Trials of a designed minibinder on a racemase-family protein

The site on this target sets a mixed chemical problem. Its middle is greasy, with the target's L32 on a strand and L53, L58 and L61 on helices, and the threonines T57 and T60 close by. Around that patch sit charges of both signs: K2, E28, D34, R54, D64 and K66. A binder has to cover the leucines with nonpolar side chains while giving the charged groups suitable partners, all within a small surface.

The target is an aspartate/glutamate racemase family protein from Psychrobacillus. Everything described here, structures and outcomes alike, was computed by modelling the complex and judging its interface; nothing was measured, and whether any of these designs really binds is unknown.

Target sequence: MKICLISATTASLAPIEKALKEVAPEVEYVHLLDSSLLKQLKEKGQIDEQITLRFDTLITLAVDAKCDGVLFTCSAFNDLANYFDEKFTIPIVRSDQGLINELLQYDNVGIVSTVKETPPVLISSLKKVRPDQIIKTVVEDGLIHLAEKGDFESHDKILQGHIDSLAEEVEVIGLSQFSIAHLKGQVQINKPIIDPAQTAVKEIIKRINESA

The binder is a 64-residue minibinder that meets the target with its third strand, its first helix and the loop between them.

Starting binder sequence: MERYEAVIARIDGERPSYDLKIIARNEDGEEEIVLRMNLKTFEEARRMAERGLELYEELSLEVR

This is the structural model for those sequences.
Amino acid sequence: MKICLISATTASLAPIEKALKEVAPEVEYVHLLDSSLLKQLKEKGQIDEQITLRFDTLITLAVDAKCDGVLFTCSAFNDLANYFDEKFTIPIVRSDQGLINELLQYDNVGIVSTVKETPPVLISSLKKVRPDQIIKTVVEDGLIHLAEKGDFESHDKILQGHIDSLAEEVEVIGLSQFSIAHLKGQVQINKPIIDPAQTAVKEIIKRINESA
Amino acid sequence: MERYEAVIARIDGERPSYDLKIIARNEDGEEEIVLRMNLKTFEEARRMAERGLELYEELSLEVR
């Protein structure tokens, strides 16, 4: 089994590599990194035909490299994963699909994010399947700057406090980004916390096995 | 108009591997890495380099 990891930044490489080592250390993988994708998205303000053709090129290379499936590691492009999954014969999976599938098992869910753009996309996906699901979000949009400065003590402490409070109101907590997946090991609560990177690895493996 | 070049570097270690980069260069000479792959054999890296250059060149013609 060989998984292609498509990334738009170097920031997602370490979290997904860690998850692969923990969940499926025997699985082979290859990184396809196109660092121009996020730059183009920022300049254009939206996903256009040129960005779509770049992903078509990357996925074509993954097929030619004999990959059994593709996992996107950047949430900004997750809608393209759905589009390409219908176009190609190998599974192409969103970075958050494993997280979505786990959260759908609960009536009342909490979502933690440091990126304000992430929760609306995730909520939309959940509501399409469970329109009556109760969803509570905590967004600390400014915390990414602490992480960029290397002040992870302050970054993690603030998020730990939010997780503790949110756990009182929900059945399960989803960590919406690979960059905060490590918080699962830092808190002591009586509710499940879902690691987005580990669930992403489990989901792509499941999808590859189902398409075989 | 962008021009594409492929570079393959051997990564030494217990089991050597090959790091493929495809670099886009614009008319002003600015460079950007638009693809990185790590591959197990030189033949695989060379095949992916040739295929990658072909696809990126085709893409450049479609957007002109």

In the starting model, the binder's R36 paired backbone to backbone with the target's L33, while binder residues L35, M37 and L55 covered the greasy patch. Around them, the binder's K40, E44 and R51 formed salt bridges with the target's E28, K2 and D64. This design was the first incumbent.

The first trial was M48L, on the binder's helix. M48 lay against the target's D64 and A65. The mutation was predicted to leave binding about unchanged, so the incumbent stayed. L48 rested on the same two residues, probably because leucine and methionine are both nonpolar and similar in size.

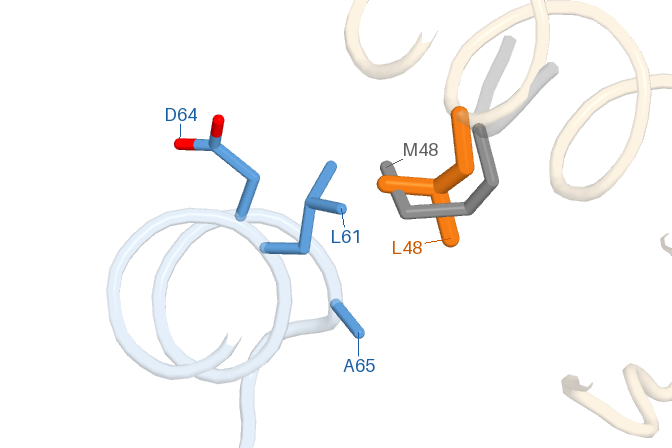
Close-up of M48L, with the old side chain in gray, the new one in orange and the target's L61, D64 and A65 in blue. The close-ups each come from a single predicted structure, whose polar contacts are dashed; the description keeps to bonds found in a majority of the models.

Next came E44T, near the start of the same helix, where E44 formed a salt bridge with the target's K2. The mutation was predicted to weaken binding greatly, and the incumbent was kept. The model no longer settled on a reliable arrangement of the two proteins, so there were no new contacts to read. Threonine has no charge to offer K2, which is the likely reason.

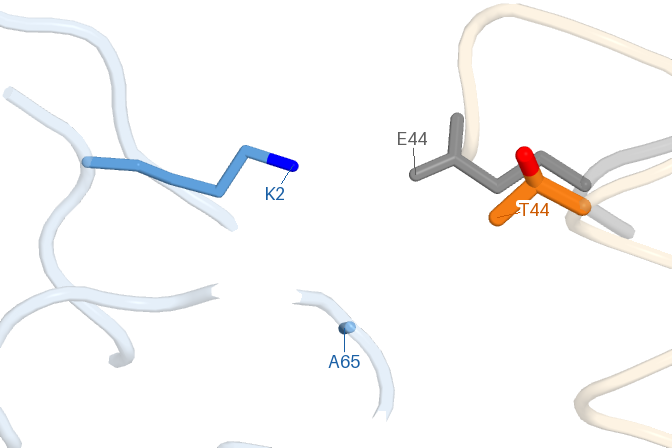
Close-up of E44T, with the target's K2 and A65.

The third trial returned to position 48 with M48V, again replacing a methionine that touched the target's D64 and A65. This one was predicted to bind worse, and the incumbent stood. V48 made only marginal contact with the target's L61 and A65. Valine is shorter than either methionine or leucine, and it probably reached too little of the surface.

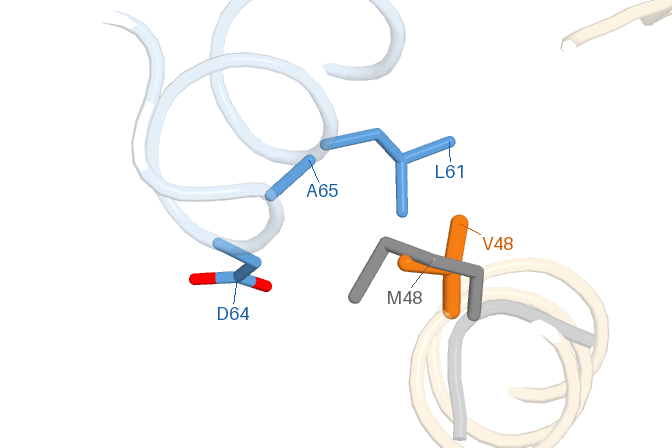
Close-up of M48V, with the target's L61, D64 and A65.

L55Y was tried next, further along the helix. L55 sat on the target's T57, T60 and L61, in the greasy middle of the site. The mutation was expected to hurt badly, and it was not carried forward. Y55 kept all three contacts and even added a hydrogen bond to the target's D64, but the binder's R51 lost its packing on L61. The larger aromatic ring may have crowded its neighbors.

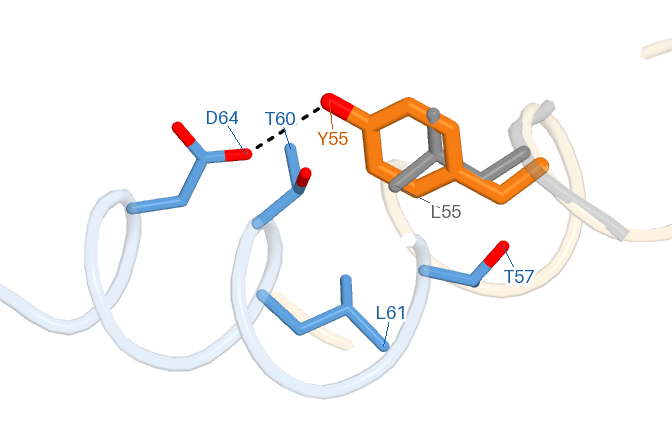
Close-up of L55Y, with the target's T57, T60, L61 and D64.

The fifth trial was G52I. G52, on the helix, came only marginally near the target's L61. The change was predicted to impair binding, leaving the incumbent in place. I52 did pack against L61, but elsewhere the binder's E32 lost its contact with the target's S36, L35 lost L61, and L55 lost T60. A bulky side chain where there had been none probably pushed the neighbors out of position.

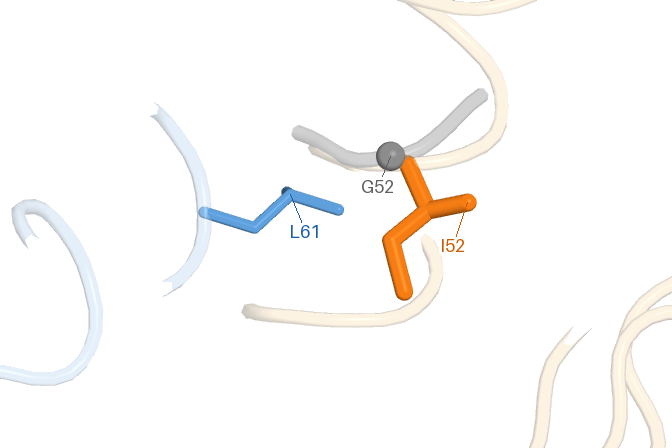
Close-up of G52I, with the target's L61.

R51Q followed. R51 packed on the target's L61 and formed a salt bridge with D64. The mutation was predicted to weaken binding greatly, and the incumbent remained. As with E44T, the model gave no dependable placement of the binder. Glutamine is polar but uncharged, so the loss of the ion pair with D64 is the likeliest cause.

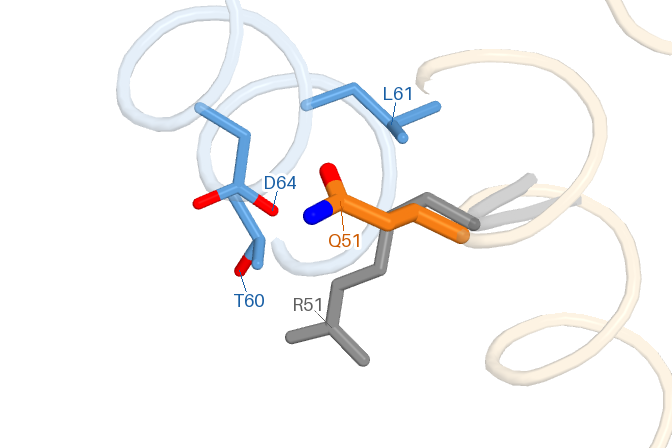
Close-up of R51Q, with the target's T60, L61 and D64.

Trial seven moved to the binder's third strand with I33V. I33 used its backbone to hydrogen-bond to the target's S35. Binding was predicted to stay about the same, and the incumbent was retained. V33 only grazed S35, and the binder's E32 and L35 lost their contacts with the target's S36 and L61. Those losses would suggest harm, so the contacts do not explain the level result.

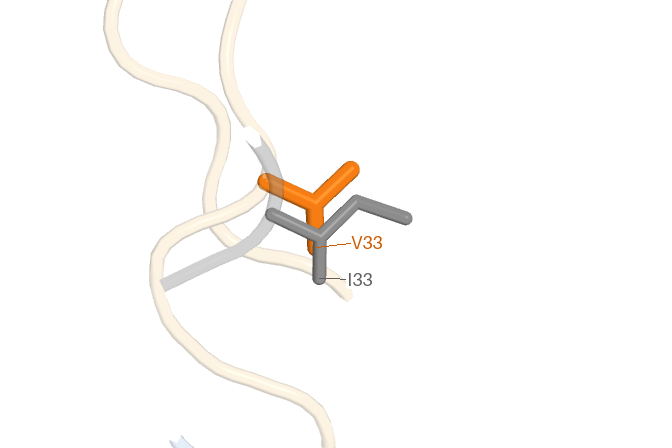
Close-up of I33V, where no target residue is close enough to be drawn.

Position 44 was tested again with E44R, which replaced the partner of the target's K2 with a residue of opposite charge. The mutation was predicted to bind far worse, so E44 stayed in the incumbent. Once more no trustworthy complex emerged. Arginine and K2 are both positive, and repulsion between them is the probable reason.

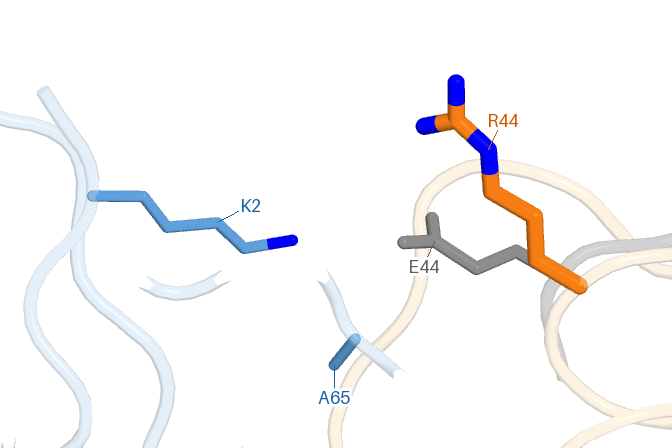
Close-up of E44R, with the target's K2 and A65.

L55A came ninth, at the helix position that covered the target's T57, T60 and L61. It was predicted to make little difference, and the incumbent was not replaced. A55 touched only L61. The binder's L35 and R51 also lost contact with L61, and Y56 lost R54. The contacts do not show why so much lost packing cost so little.

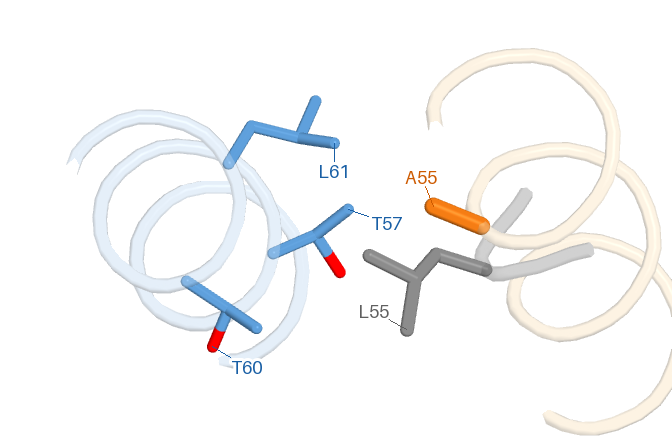
Close-up of L55A, with the target's T57, T60 and L61.

L35Q was the tenth trial. L35, on the third strand, packed on the target's L32 and L61. The mutation was predicted to weaken binding, and the incumbent held. Q35 still lay on L61 but lost L32, and the binder's R51 lost its packing on L61. A polar side chain facing leucines is a plausible cause.

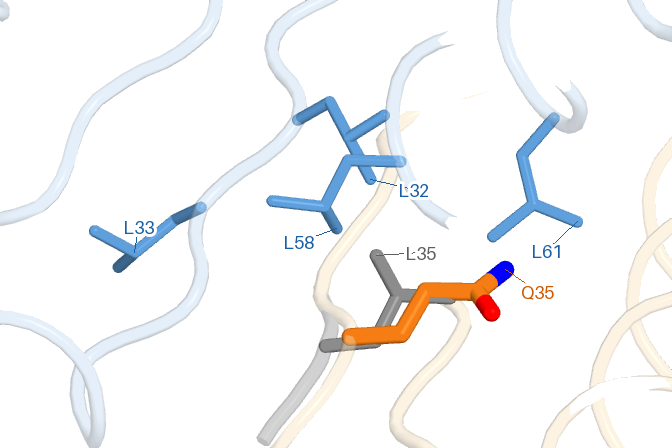
Close-up of L35Q, with the target's L32, L33, L58 and L61.

The same leucine, with the same contacts to L32 and L61, was then changed by L35A. This was predicted to strengthen binding, and the variant became the new incumbent. A35 came only lightly near the target's L32, L33, L58 and L61, while the binder's R51 lost L61 and Y56 lost R54. Fewer contacts do not explain a gain. Alanine is at least nonpolar, unlike glutamine, and its small size may have eased the fit.

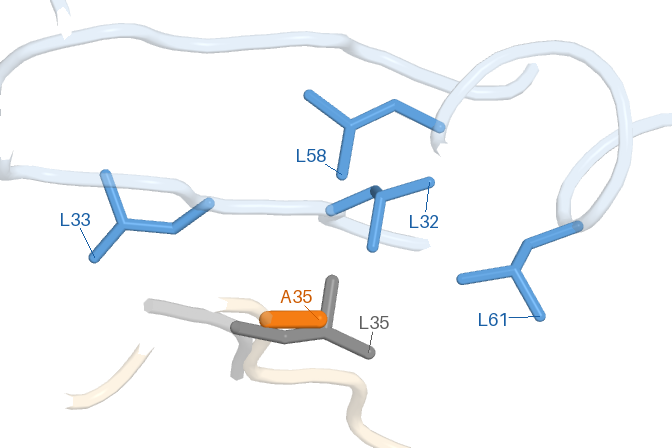
Close-up of L35A, with the target's L32, L33, L58 and L61.

M48L was then repeated on the design carrying A35. In this setting M48 touched the target's L61 as well as D64 and A65. The mutation was predicted to improve binding, and L48 joined A35 in the incumbent. L48 kept D64 and A65 but not L61, and the binder's Y56 regained its packing on the target's R54. The same swap had made no real difference beside L35, so its value seems to depend on its surroundings, though the contacts do not show how.

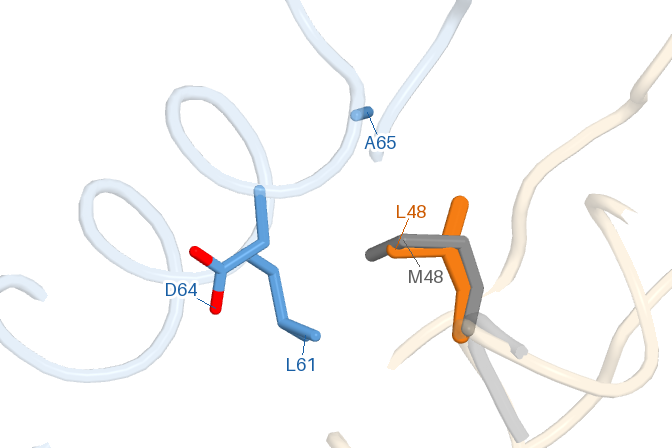
Close-up of M48L, made on the design with A35, with the target's L61, D64 and A65.

M37Q was next. M37, on the third strand, packed on the target's V30 and L32. The mutation was expected to hurt severely, and the incumbent was unchanged. The model could not place the binder with any confidence. Glutamine is a poor match for two nonpolar neighbors, which probably accounts for the loss.

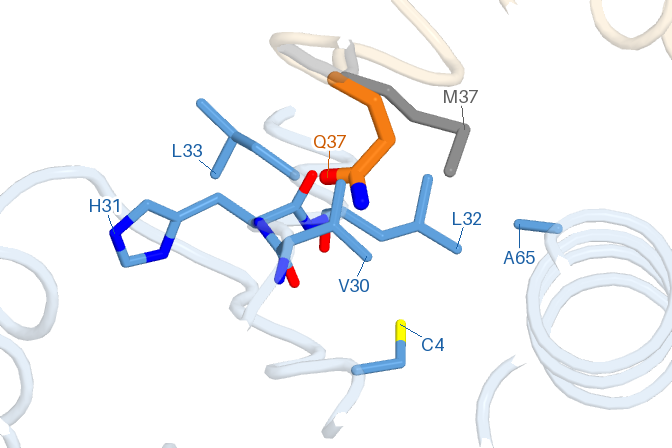
Close-up of M37Q, laid onto the earlier design's pose, with the target's C4, V30, H31, L32, L33 and A65.

In trial fourteen, E32M changed another residue of the third strand, one that rested on the target's S36. Binding was predicted to hold steady, and E32 was kept. M32 packed on both S35 and S36, and the binder's I33 gained a backbone-to-backbone hydrogen bond with S35. The extra contacts brought no predicted benefit, and nothing in them explains why.

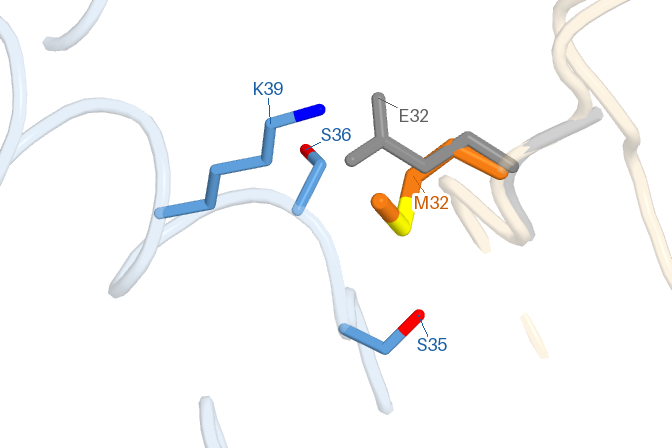
Close-up of E32M, with the target's S35, S36 and K39.

L48Y tested the helix position that now held leucine against the target's D64 and A65. It was predicted to impair binding greatly, and L48 was retained. Y48 packed on L61 and A65 instead. The binder's K40 lost its packing on the target's E28, R47 lost its hydrogen bond to the backbone of D64, and Y56 lost R54. Tyrosine is probably too bulky for this spot.

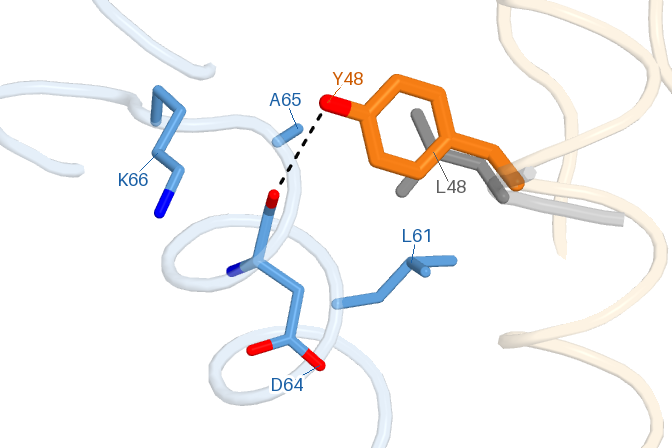
Close-up of L48Y, with the target's L61, D64, A65 and K66.

The sixteenth trial was V63L, near the end of the binder's helix, where V63 packed on the target's Q50. It was predicted to bind better, and it became the incumbent. L63 kept Q50 and added L53. The binder's E32 gained a hydrogen bond to the target's S36, while Y56 lost R54. Leucine's greater length probably let it cover more of the nonpolar surface.

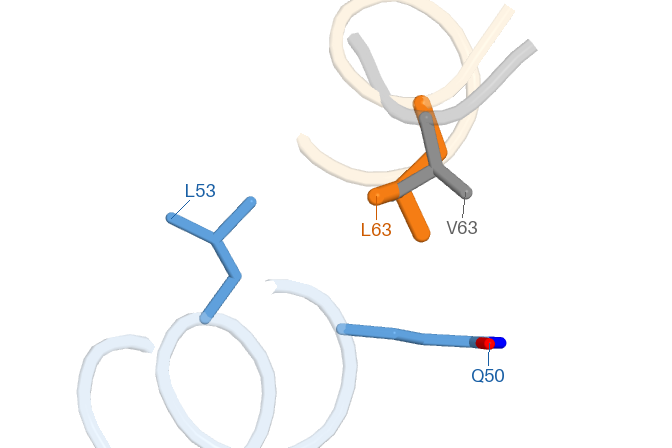
Close-up of V63L, with the target's Q50 and L53.

That last incumbent was the best design overall. It carries L35A, M48L and V63L, and it was predicted to bind far better than the starting design.

Final binder sequence: MERYEAVIARIDGERPSYDLKIIARNEDGEEEIVARMNLKTFEEARRLAERGLELYEELSLELR

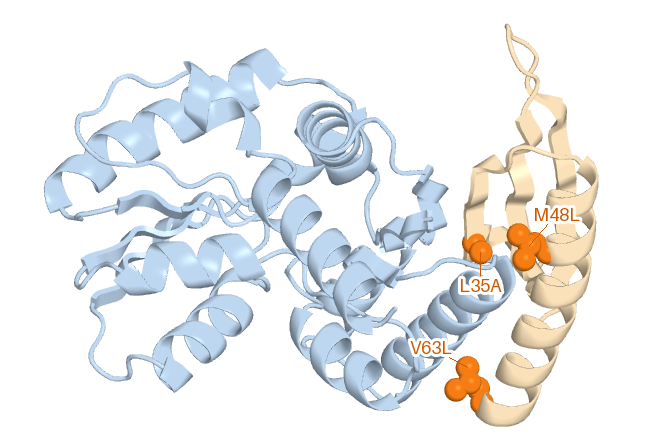
The whole final complex, with the target in pale blue, the binder in pale orange and the side chains that differ from the start as orange spheres.

For this target, the predictions favor a binder that keeps its charges matched. Position 44 wants a negative side chain facing the target's K2, since neither a neutral nor a positive one held up. Position 51 wants a positive one facing D64, although only glutamine was tried against it. The salt bridge from K40 to E28 and the hydrogen bond from R47 to the backbone of D64 persist in the final model, but neither residue was mutated directly.

Between those charges, the predictions favor nonpolar side chains of the right size. M37 should stay nonpolar against V30 and L32. Position 35 did best with small alanine and worse with polar glutamine. Position 48 suits leucine, with valine too short and tyrosine apparently too large; leucine's advantage over methionine appeared only once A35 was present. Position 63 gained from leucine, which reaches L53 as well as Q50. Position 55 tolerated alanine but not tyrosine, and G52 is best left without a bulky side chain. Positions 32 and 33 accepted the single changes tried there with little predicted effect.

What to avoid, then, is losing or reversing a charge opposite K2 or D64, placing glutamine against the leucines, and forcing bulk into the helix face. Contact counting alone is a weak guide here: L35A touched less and was predicted to bind better, while the tyrosine of L55Y kept the old leucine's contacts, added one, and was predicted to bind far worse.